Recognition of a nucleotidyltransferase domain by a nanobody

The target is a nucleotidyltransferase domain-containing protein from an Actinomycetota bacterium.

Target sequence: MKVGEQVKLKKRLFEILSKTYKSNNIFIFGSHAYGKPDVDSDYDIAIIVKKSSLPQYKRSRIGYSKLRGIGLPVELLVFTEDEIKRLKNVKTSLVSTILEKGLRLDR

Starting nanobody, numbered consecutively along the chain: QVQLQESGGGLVQAGGSLRLSCAASGHTSSINAMGWFRQAPGKEREFVGAIHFRYGLTSYADSVKDRFTISRDNAKNTVYLEMNNLKPEDTAVYYCAASRRRRYFPGEESEFDYWGQGTQVTVSS

In silico complex, binder last:
């Protein structure tokens, strides 16, 4: 995927996900943020919402539904602010890694 | 092929504890998560909880949160379900399941590719 196509696709991901989750707090993590991505690498996306009535395993369902047909392999992870607050100080946790090394999707 | 063997089921009094084990064998390098489902008589099989192997991410159904704990022994390809403060409504056949999916929090039955035979847990009042 060419660089210009990646920028457009990331912008579309942000538009869809920020509307779906009512949050601008969205990060790319994993190989596309701090690894060595190839053309088939998933976009690992973390979304931070203020709160959720859903258990963690149900939160990403609506996001995958809204991304249907985008033509990009995406893995979604949805955290609440309380979960982030609790885990951000646990060294080497996924949350601390996302906050330290993740790339904000709106940037 | 992946094969899953459950153990540790049985009869326990309400308020008691039980530990289930699930050992995975075969082509286990393709497994990204393992978890537990349960089916009570006359009810649909329901998600209990799962552990995603990368970063040790766990997720639980609301009905068991804070009472059940899932852990993994990487050296043995074994996942455990530690069940505490058991209630009669926890009575069910418990199934171990494994997923090849890259989902960080799997919990839908369709996301699990391999299943154990189930082990009975009965909680008496």
């Amino acid at each position: 995927m060419k660089v210009g196509e990646q920028v457009k696709l990331k912008k579309r991901l942000f538009e869809i996900l920020s509307k779906t989750y009512k949050s601008n707090n969205i990060f790319i993590f994993g190989s596309h943020a701090y690894g060595k991505p190839d053309v088939d690498s998933d976009y690992d996306i973390a979304i931070i919402v203020k709160k959720s009535s859903l258990p963690q395993y149900k939160r990403s369902r609506i996001g995958y539904s809204k991304l249907r047909g985008i033509g990009l392999p995406v893995e979604l992870l949805v955290f609440t602010e309380d979960e982030i607050k609790r885990l951000k100080n646990v060294k080497t946790s996924l949350v601390s890694t996302i906050l330290e090394k993740g790339l904000r999707l709106d940037r | 092929q992946v094969q899953l063997q459950e153990s540790g089921g049985g009869l326990v009094q309400a308020g008691g504890s039980l530990r289930l084990s699930c050992a995975a064998s075969g082509h286990t390098s393709s497994i990204n998560a393992m978890g537990w489902f349960r089916q009570a008589p006359g009810k649909e099989r329901e998600f209990v909880g799962a552990i995603h192997f990368r970063y040790g991410l766990t997720s639980y159904a609301d009905s068991v949160k804070d009472r059940f704990t899932i852990s993994r022994d990487n050296a043995k390809n074994t996942v455990y379900l530690e069940m505490n403060n058991l209630k009669p409504e926890d009575t069910a056949v418990y199934y171990c399941a494994a997923s090849r999916r890259r989902r960080y929090f799997p919990g839908e039955e369709s996301e699990f590719d391999y299943w154990g035979q189930g082990t009975q847990v009965t909680v008496s009042s």

All structures and binding outcomes here are computed predictions, and none comes from an experiment.

Candidate 1. The starting nanobody, the first parent, receives Tyr55 to Phe in CDR2 and Gly107 to Asp in CDR3. Tyr55 rests on target Leu94, while Gly107 only grazes target Tyr57. Predicted binding is essentially unchanged, and the parent stays. Phe55 adds target Phe29, and Asp107 meets target Tyr57 and pairs with Arg61. Loss of the salt bridge from binder Arg103 to target Glu75 may offset these gains.

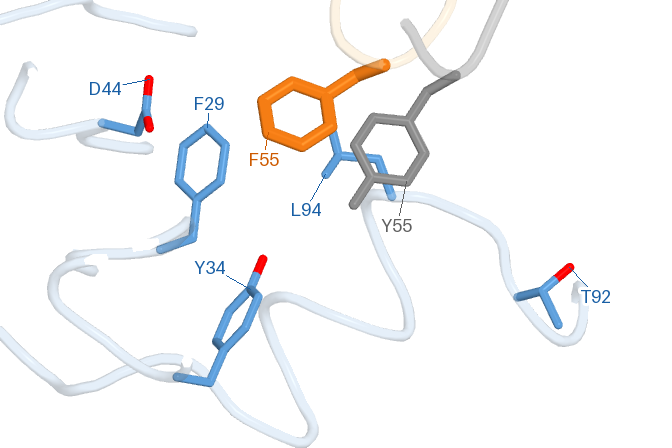
Tyr55 to Phe near target Phe29 and Leu94, with the old side chain gray, the new one orange and target residues blue. Throughout, dashed lines are the polar contacts of just the one model drawn; only those that persist from model to model count as bonds in the text.

Candidate 2. The substitutions are Tyr55 to Leu, at target Leu94, and Arg103 to Leu, replacing a CDR3 residue that lies against target Tyr64 and pairs with Glu75. The candidate is predicted to bind far more weakly and is dropped. No reliable pose emerges, so neither the lost ring nor the lost charge can be singled out.

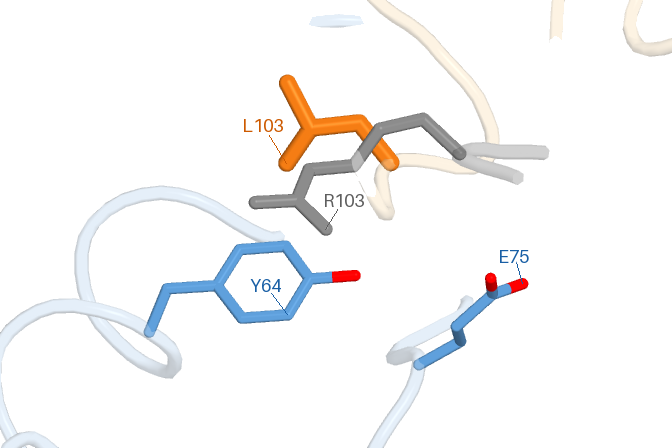
Arg103 to Leu beside target Tyr64 and Glu75.

Candidate 3. Ser59 to Asn alters a CDR2 residue that skims target Gln56 and Tyr57. Tyr104 to Arg replaces a CDR3 ring that contacts target Phe29, Glu75 and Leu77 and hydrogen-bonds to Asp44. The pair is predicted to weaken binding and is discarded. Asn59 reaches target Tyr57, and Arg104 pairs with both acids, but binder Arg102 and Arg103 lose their salt bridges. Three consecutive arginines may compete for the same acidic patch.

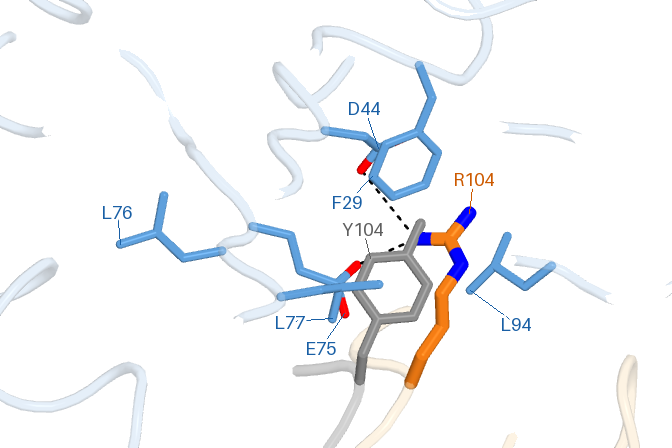
Tyr104 to Arg among target Phe29, Asp44, Glu75 and Leu77.

Candidate 4. Tyr55 to Gly and Leu57 to Gly remove the CDR2 side chains covering target Leu94. This is predicted to destabilize the complex severely, and the parent remains. The binder has no dependable placement, plausibly because glycine leaves a hydrophobic patch uncovered and loosens the loop.

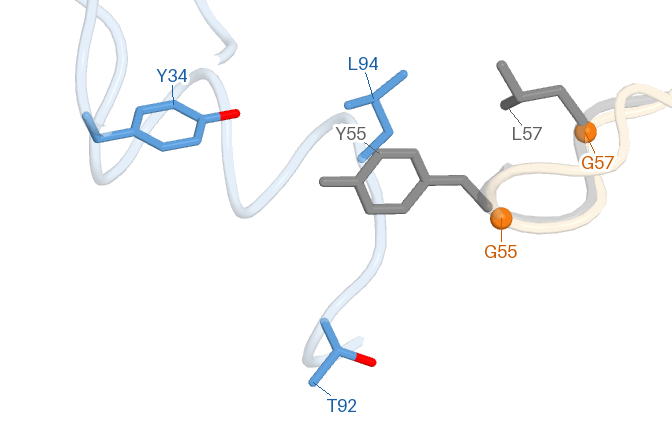
Tyr55 to Gly and Leu57 to Gly near target Leu94, overlaid on the parent's pose.

Candidate 5. Phe105 to Tyr adds a hydroxyl to a CDR3 ring lying against target Gln56, Tyr57 and Leu77. Predicted binding stays about level, so the parent is kept. Tyr105 has the same partners, suggesting that the ring does the work.

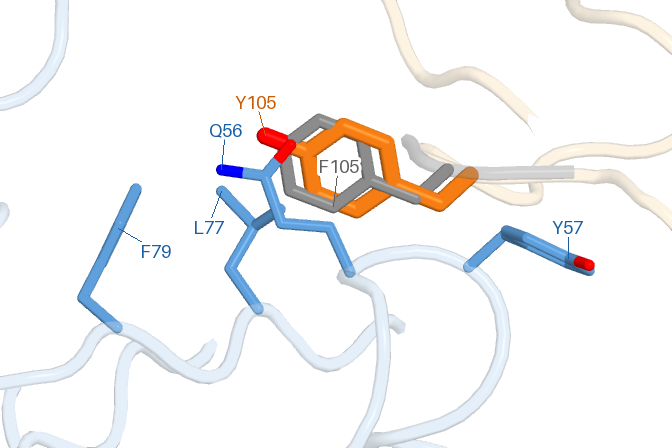
Phe105 to Tyr beside target Gln56, Tyr57 and Leu77.

Candidate 6. Ser59 to Tyr enlarges the residue near target Gln56 and Tyr57, while Glu108 to Gln neutralizes the CDR3 partner of target Arg61. Together they are predicted to weaken binding greatly, and neither is retained. The pose is uncertain, though crowding or the missing ion pair could be responsible.

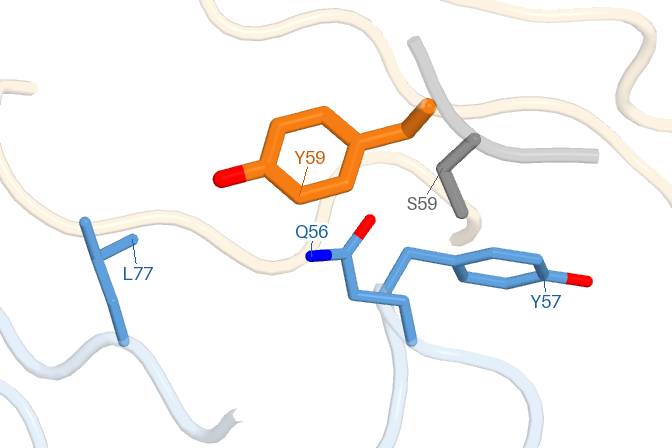
Ser59 to Tyr near target Gln56 and Tyr57.

Candidate 7. Tyr104 to His shrinks the ring between target Phe29, Asp44, Glu75 and Leu77. Pro106 to Lys replaces a CDR3 residue with only glancing contact to target Tyr57. The candidate is predicted to bind much more weakly and is set aside. No credible pose is found; histidine may fill the site poorly, or lysine may disturb the loop.

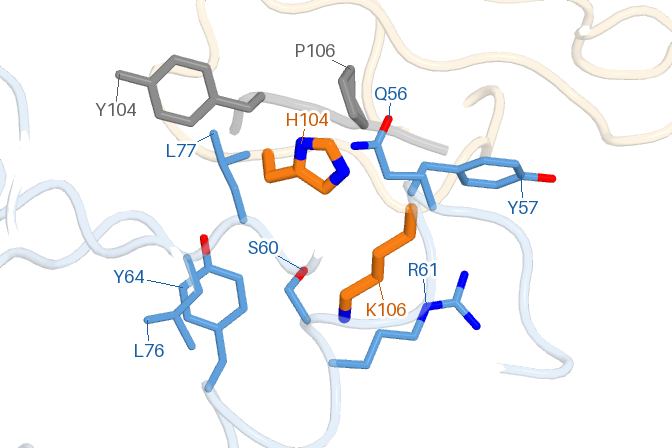
Tyr104 to His and Pro106 to Lys near target Tyr57, Arg61 and Leu77.

Candidate 8. Tyr104 to Asp changes the hydrogen-bond partner of target Asp44, and Gly107 to Ala adds a methyl near target Tyr57. The combination is predicted to destabilize the complex markedly and goes no further. Although the pose is unresolved, Asp104 is the likelier cause, since it would bring negative charge toward target Asp44 and Glu75.

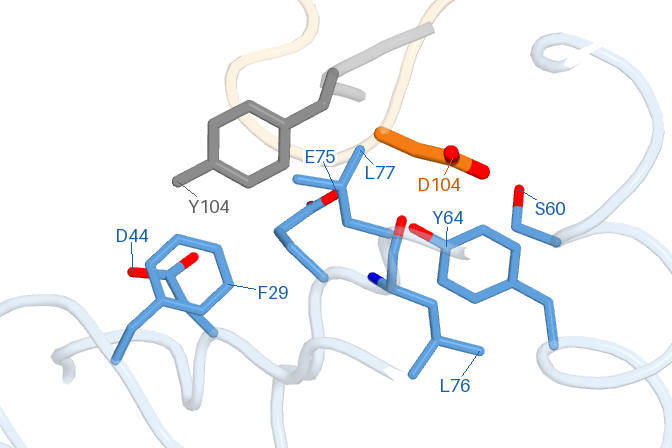
Tyr104 to Asp near target Asp44, Glu75 and Leu77, overlaid on the parent's pose.

Candidate 9. Ser59 to Arg lengthens the side chain beside target Gln56 and Tyr57, and Glu108 to Leu removes the acid paired with target Arg61. These are predicted to weaken binding sharply, leaving the parent in place. No trustworthy pose results, and as in candidate 6, the two positions' effects cannot be separated.

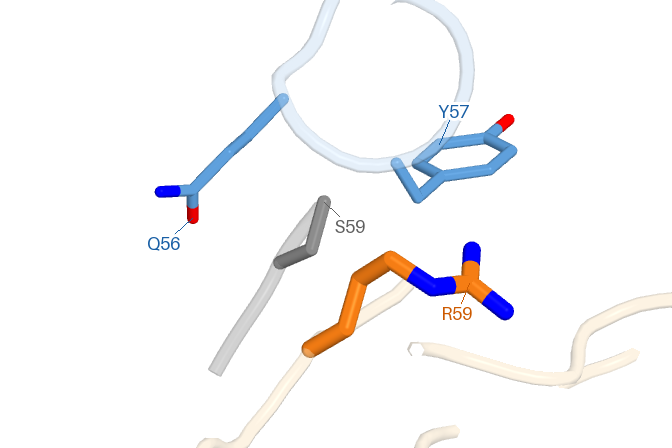
Ser59 to Arg near target Gln56 and Tyr57.

Candidate 10. Tyr55 to Ile changes a contact with target Leu94, while Arg102 to Leu removes a CDR3 salt bridge to target Asp42. This candidate is predicted to bind far more weakly and is not kept. Its placement is uncertain, but every candidate lacking a ring at position 55 has fared badly, hinting that aromatic surface matters there.

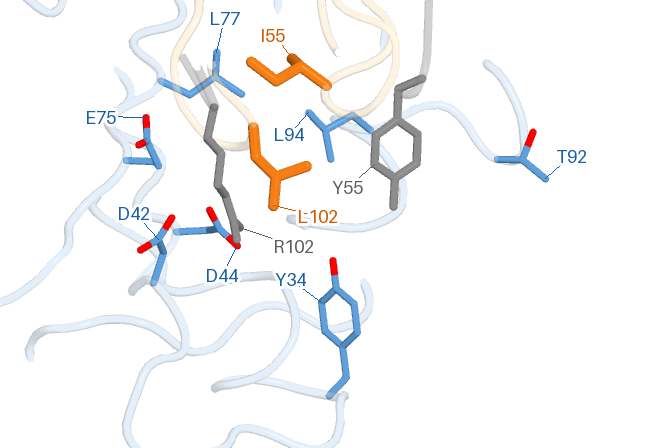
Tyr55 to Ile and Arg102 to Leu near target Asp42 and Leu94, overlaid on the parent's pose.

Candidate 11. Thr58 to Ser trims a CDR2 residue that brushes target Gln56, and Arg103 to Leu replaces the partner of target Tyr64 and Glu75. The pair is predicted to weaken binding and is dropped. Ser58 stays peripheral. Leu103 still meets target Tyr64 but cannot pair with Glu75, and binder Glu108 loses target Arg61. In this setting, those losses may outweigh new CDR2 packing on target Phe29 and Leu77.

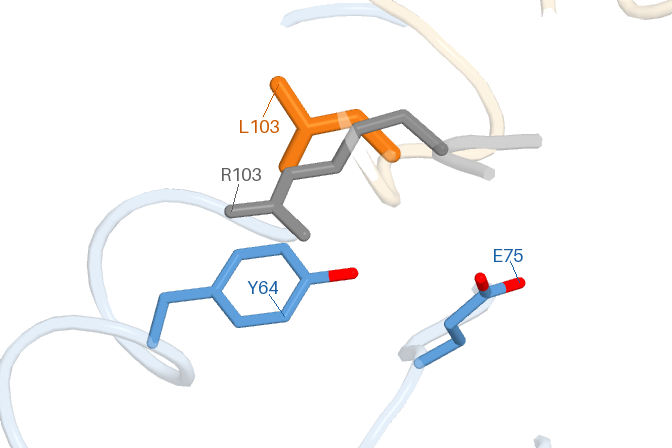
Arg103 to Leu beside target Tyr64 and Glu75.

Candidate 12. Arg103 to Pro alters the contact with target Tyr64 and Glu75, and Gly107 to Glu adds an acid near target Tyr57. They are predicted to destabilize the complex greatly, so the parent stands. No settled pose appears. Because candidate 1 tolerates an acid at position 107, proline's backbone constraint is the more plausible cause.

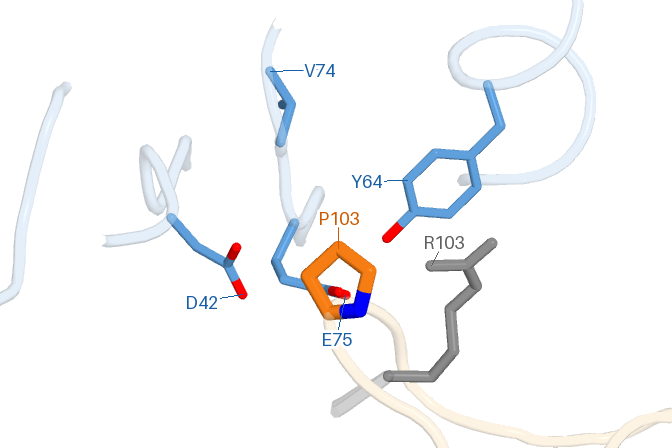
Arg103 to Pro near target Tyr64 and Glu75, overlaid on the parent's pose.

Candidate 13. Tyr55 to Phe, at target Leu94, is combined with Phe105 to Tyr, at target Gln56, Tyr57 and Leu77. The candidate is predicted to bind more weakly and is discarded. Both rings keep their partners, and Tyr105 adds a hydrogen bond to target Gln56, so the contacts do not explain the decline.

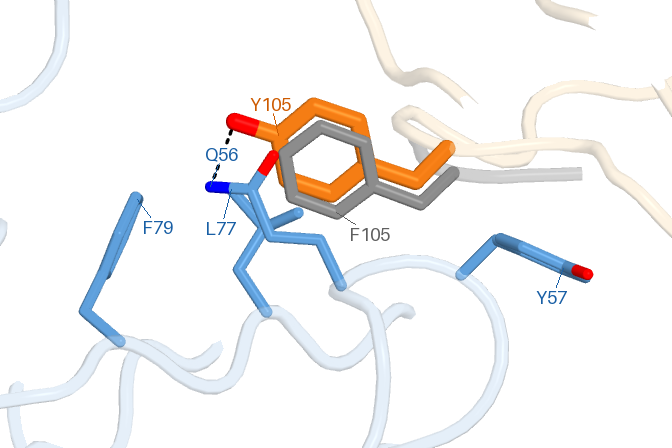
Phe105 to Tyr near target Gln56, Tyr57 and Leu77.

Candidate 14. Phe53 to Leu changes a CDR2 residue with no lasting target contact, and Gly107 to Arg adds a long side chain where glycine grazes target Tyr57. The pair is predicted to strengthen binding, and this candidate becomes the parent. Leu53 makes no steady contact, while Arg107 lies against target Tyr57 and hydrogen-bonds to it. The pose shifts: binder Tyr55, Leu57 and Ser59 gain target Phe29, Leu77 and Tyr57, respectively. Binder Phe47 leaves target Tyr57, and binder Tyr104 loses packing on target Phe29 and Asp44. Closer CDR2 packing and the arginine may both help, but neither substitution is tested alone.

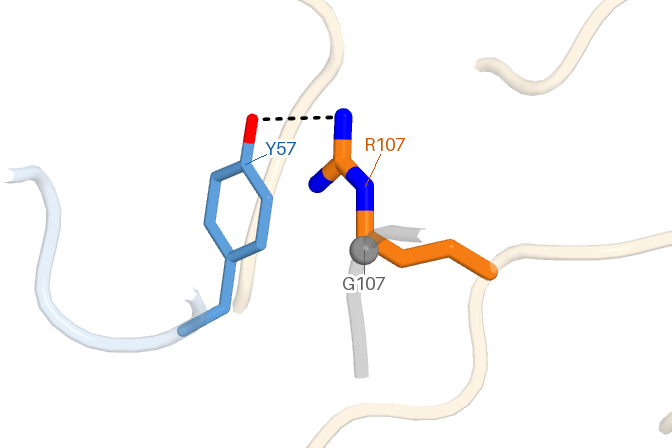
Gly107 to Arg beside target Tyr57.

Candidate 15. Arg102 to His replaces a residue that now only skims target Asp42 and Glu75, and Phe105 to Tyr again modifies the ring at target Gln56, Tyr57 and Leu77. They are predicted to weaken binding and are not carried forward. His102 remains marginal. Tyr105 hydrogen-bonds to target Gln56 but leaves Tyr57, and CDR2 loses contacts with target Phe29, Tyr57 and Leu94, which probably accounts for the cost.

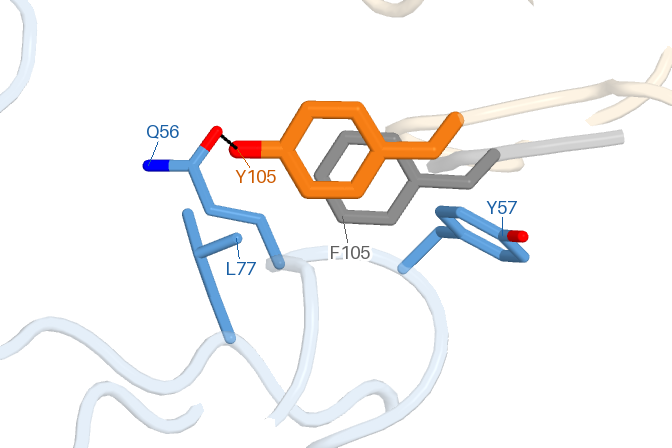
Phe105 to Tyr among target Gln56, Tyr57 and Leu77.

Candidate 16. Arg103 to Val shortens the side chain that lies along target Tyr64 and pairs with Glu75. This is predicted to stabilize the complex, giving a new parent. Val103 hardly reaches target Glu75, so the contacts do not explain the gain. The salt bridge appears dispensable in this parent.

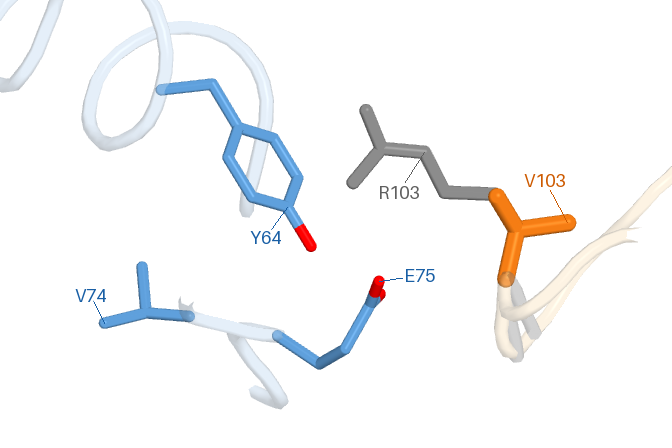
Arg103 to Val near target Tyr64, Val74 and Glu75.

Candidate 17. Val103 to Arg reverses that substitution at the residue grazing target Glu75, and Pro106 to Val changes one that now has no steady target contact. The candidate is predicted to bind more tightly and is retained. Arg103 regains target Tyr64 and the Glu75 salt bridge, while Val106 makes no lasting contact. Only Val106 distinguishes this sequence from candidate 14, so it appears beneficial, perhaps through loop conformation.

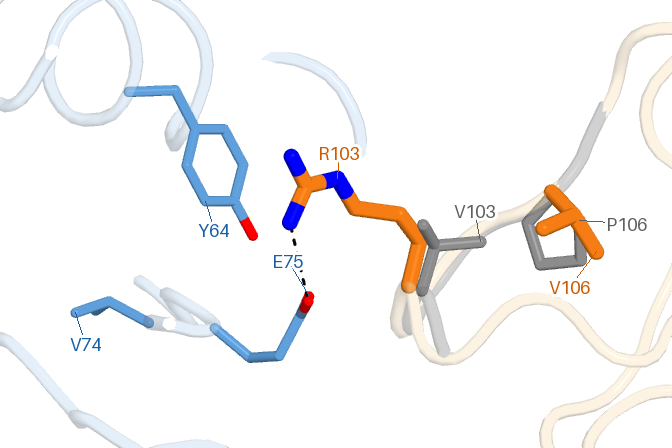
Val103 to Arg and Pro106 to Val, with target Tyr64, Val74 and Glu75.

Candidate 17 is the best overall, carrying Phe53 to Leu, Pro106 to Val and Gly107 to Arg. It has a confidently modelled interface and is predicted to bind far more tightly than the starting nanobody.

Final sequence: QVQLQESGGGLVQAGGSLRLSCAASGHTSSINAMGWFRQAPGKEREFVGAIHLRYGLTSYADSVKDRFTISRDNAKNTVYLEMNNLKPEDTAVYYCAASRRRRYFVREESEFDYWGQGTQVTVSS

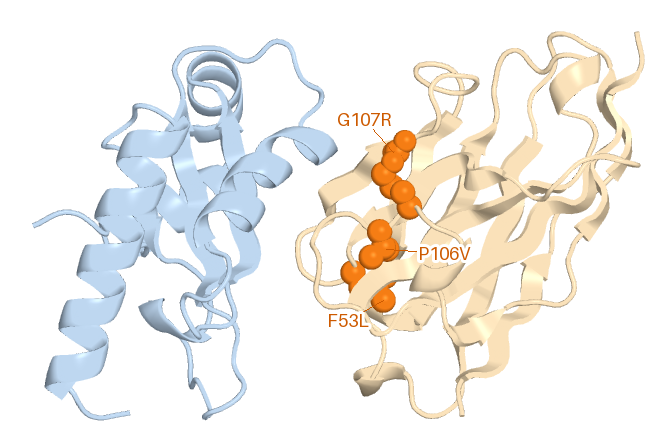
The final complex, with the target pale blue, the binder pale orange and side chains that differ from the start as orange spheres.

The predictions favor hydrophobic cover over target Phe29, Leu77 and Leu94, supplied by an aromatic residue at binder position 55 and leucine at 57. In CDR3 they favor Tyr104, which hydrogen-bonds to target Asp44 and rests on Glu75, Leu76 and Leu77, and Phe105 against target Gln56, Tyr57 and Leu77. Target Tyr57 also engages binder Ser59 and Arg107. Binder Arg103 suits target Tyr64 and Glu75, although valine can serve there, and binder Leu53 and Val106 may help indirectly.

The predictions disfavor stripping the CDR2 side chains, replacing Tyr104, placing proline at 103, and enlarging Ser59 while neutralizing Glu108, though all of these are judged from paired substitutions. A hydroxyl on Phe105 brings no predicted benefit, even when it adds a hydrogen bond.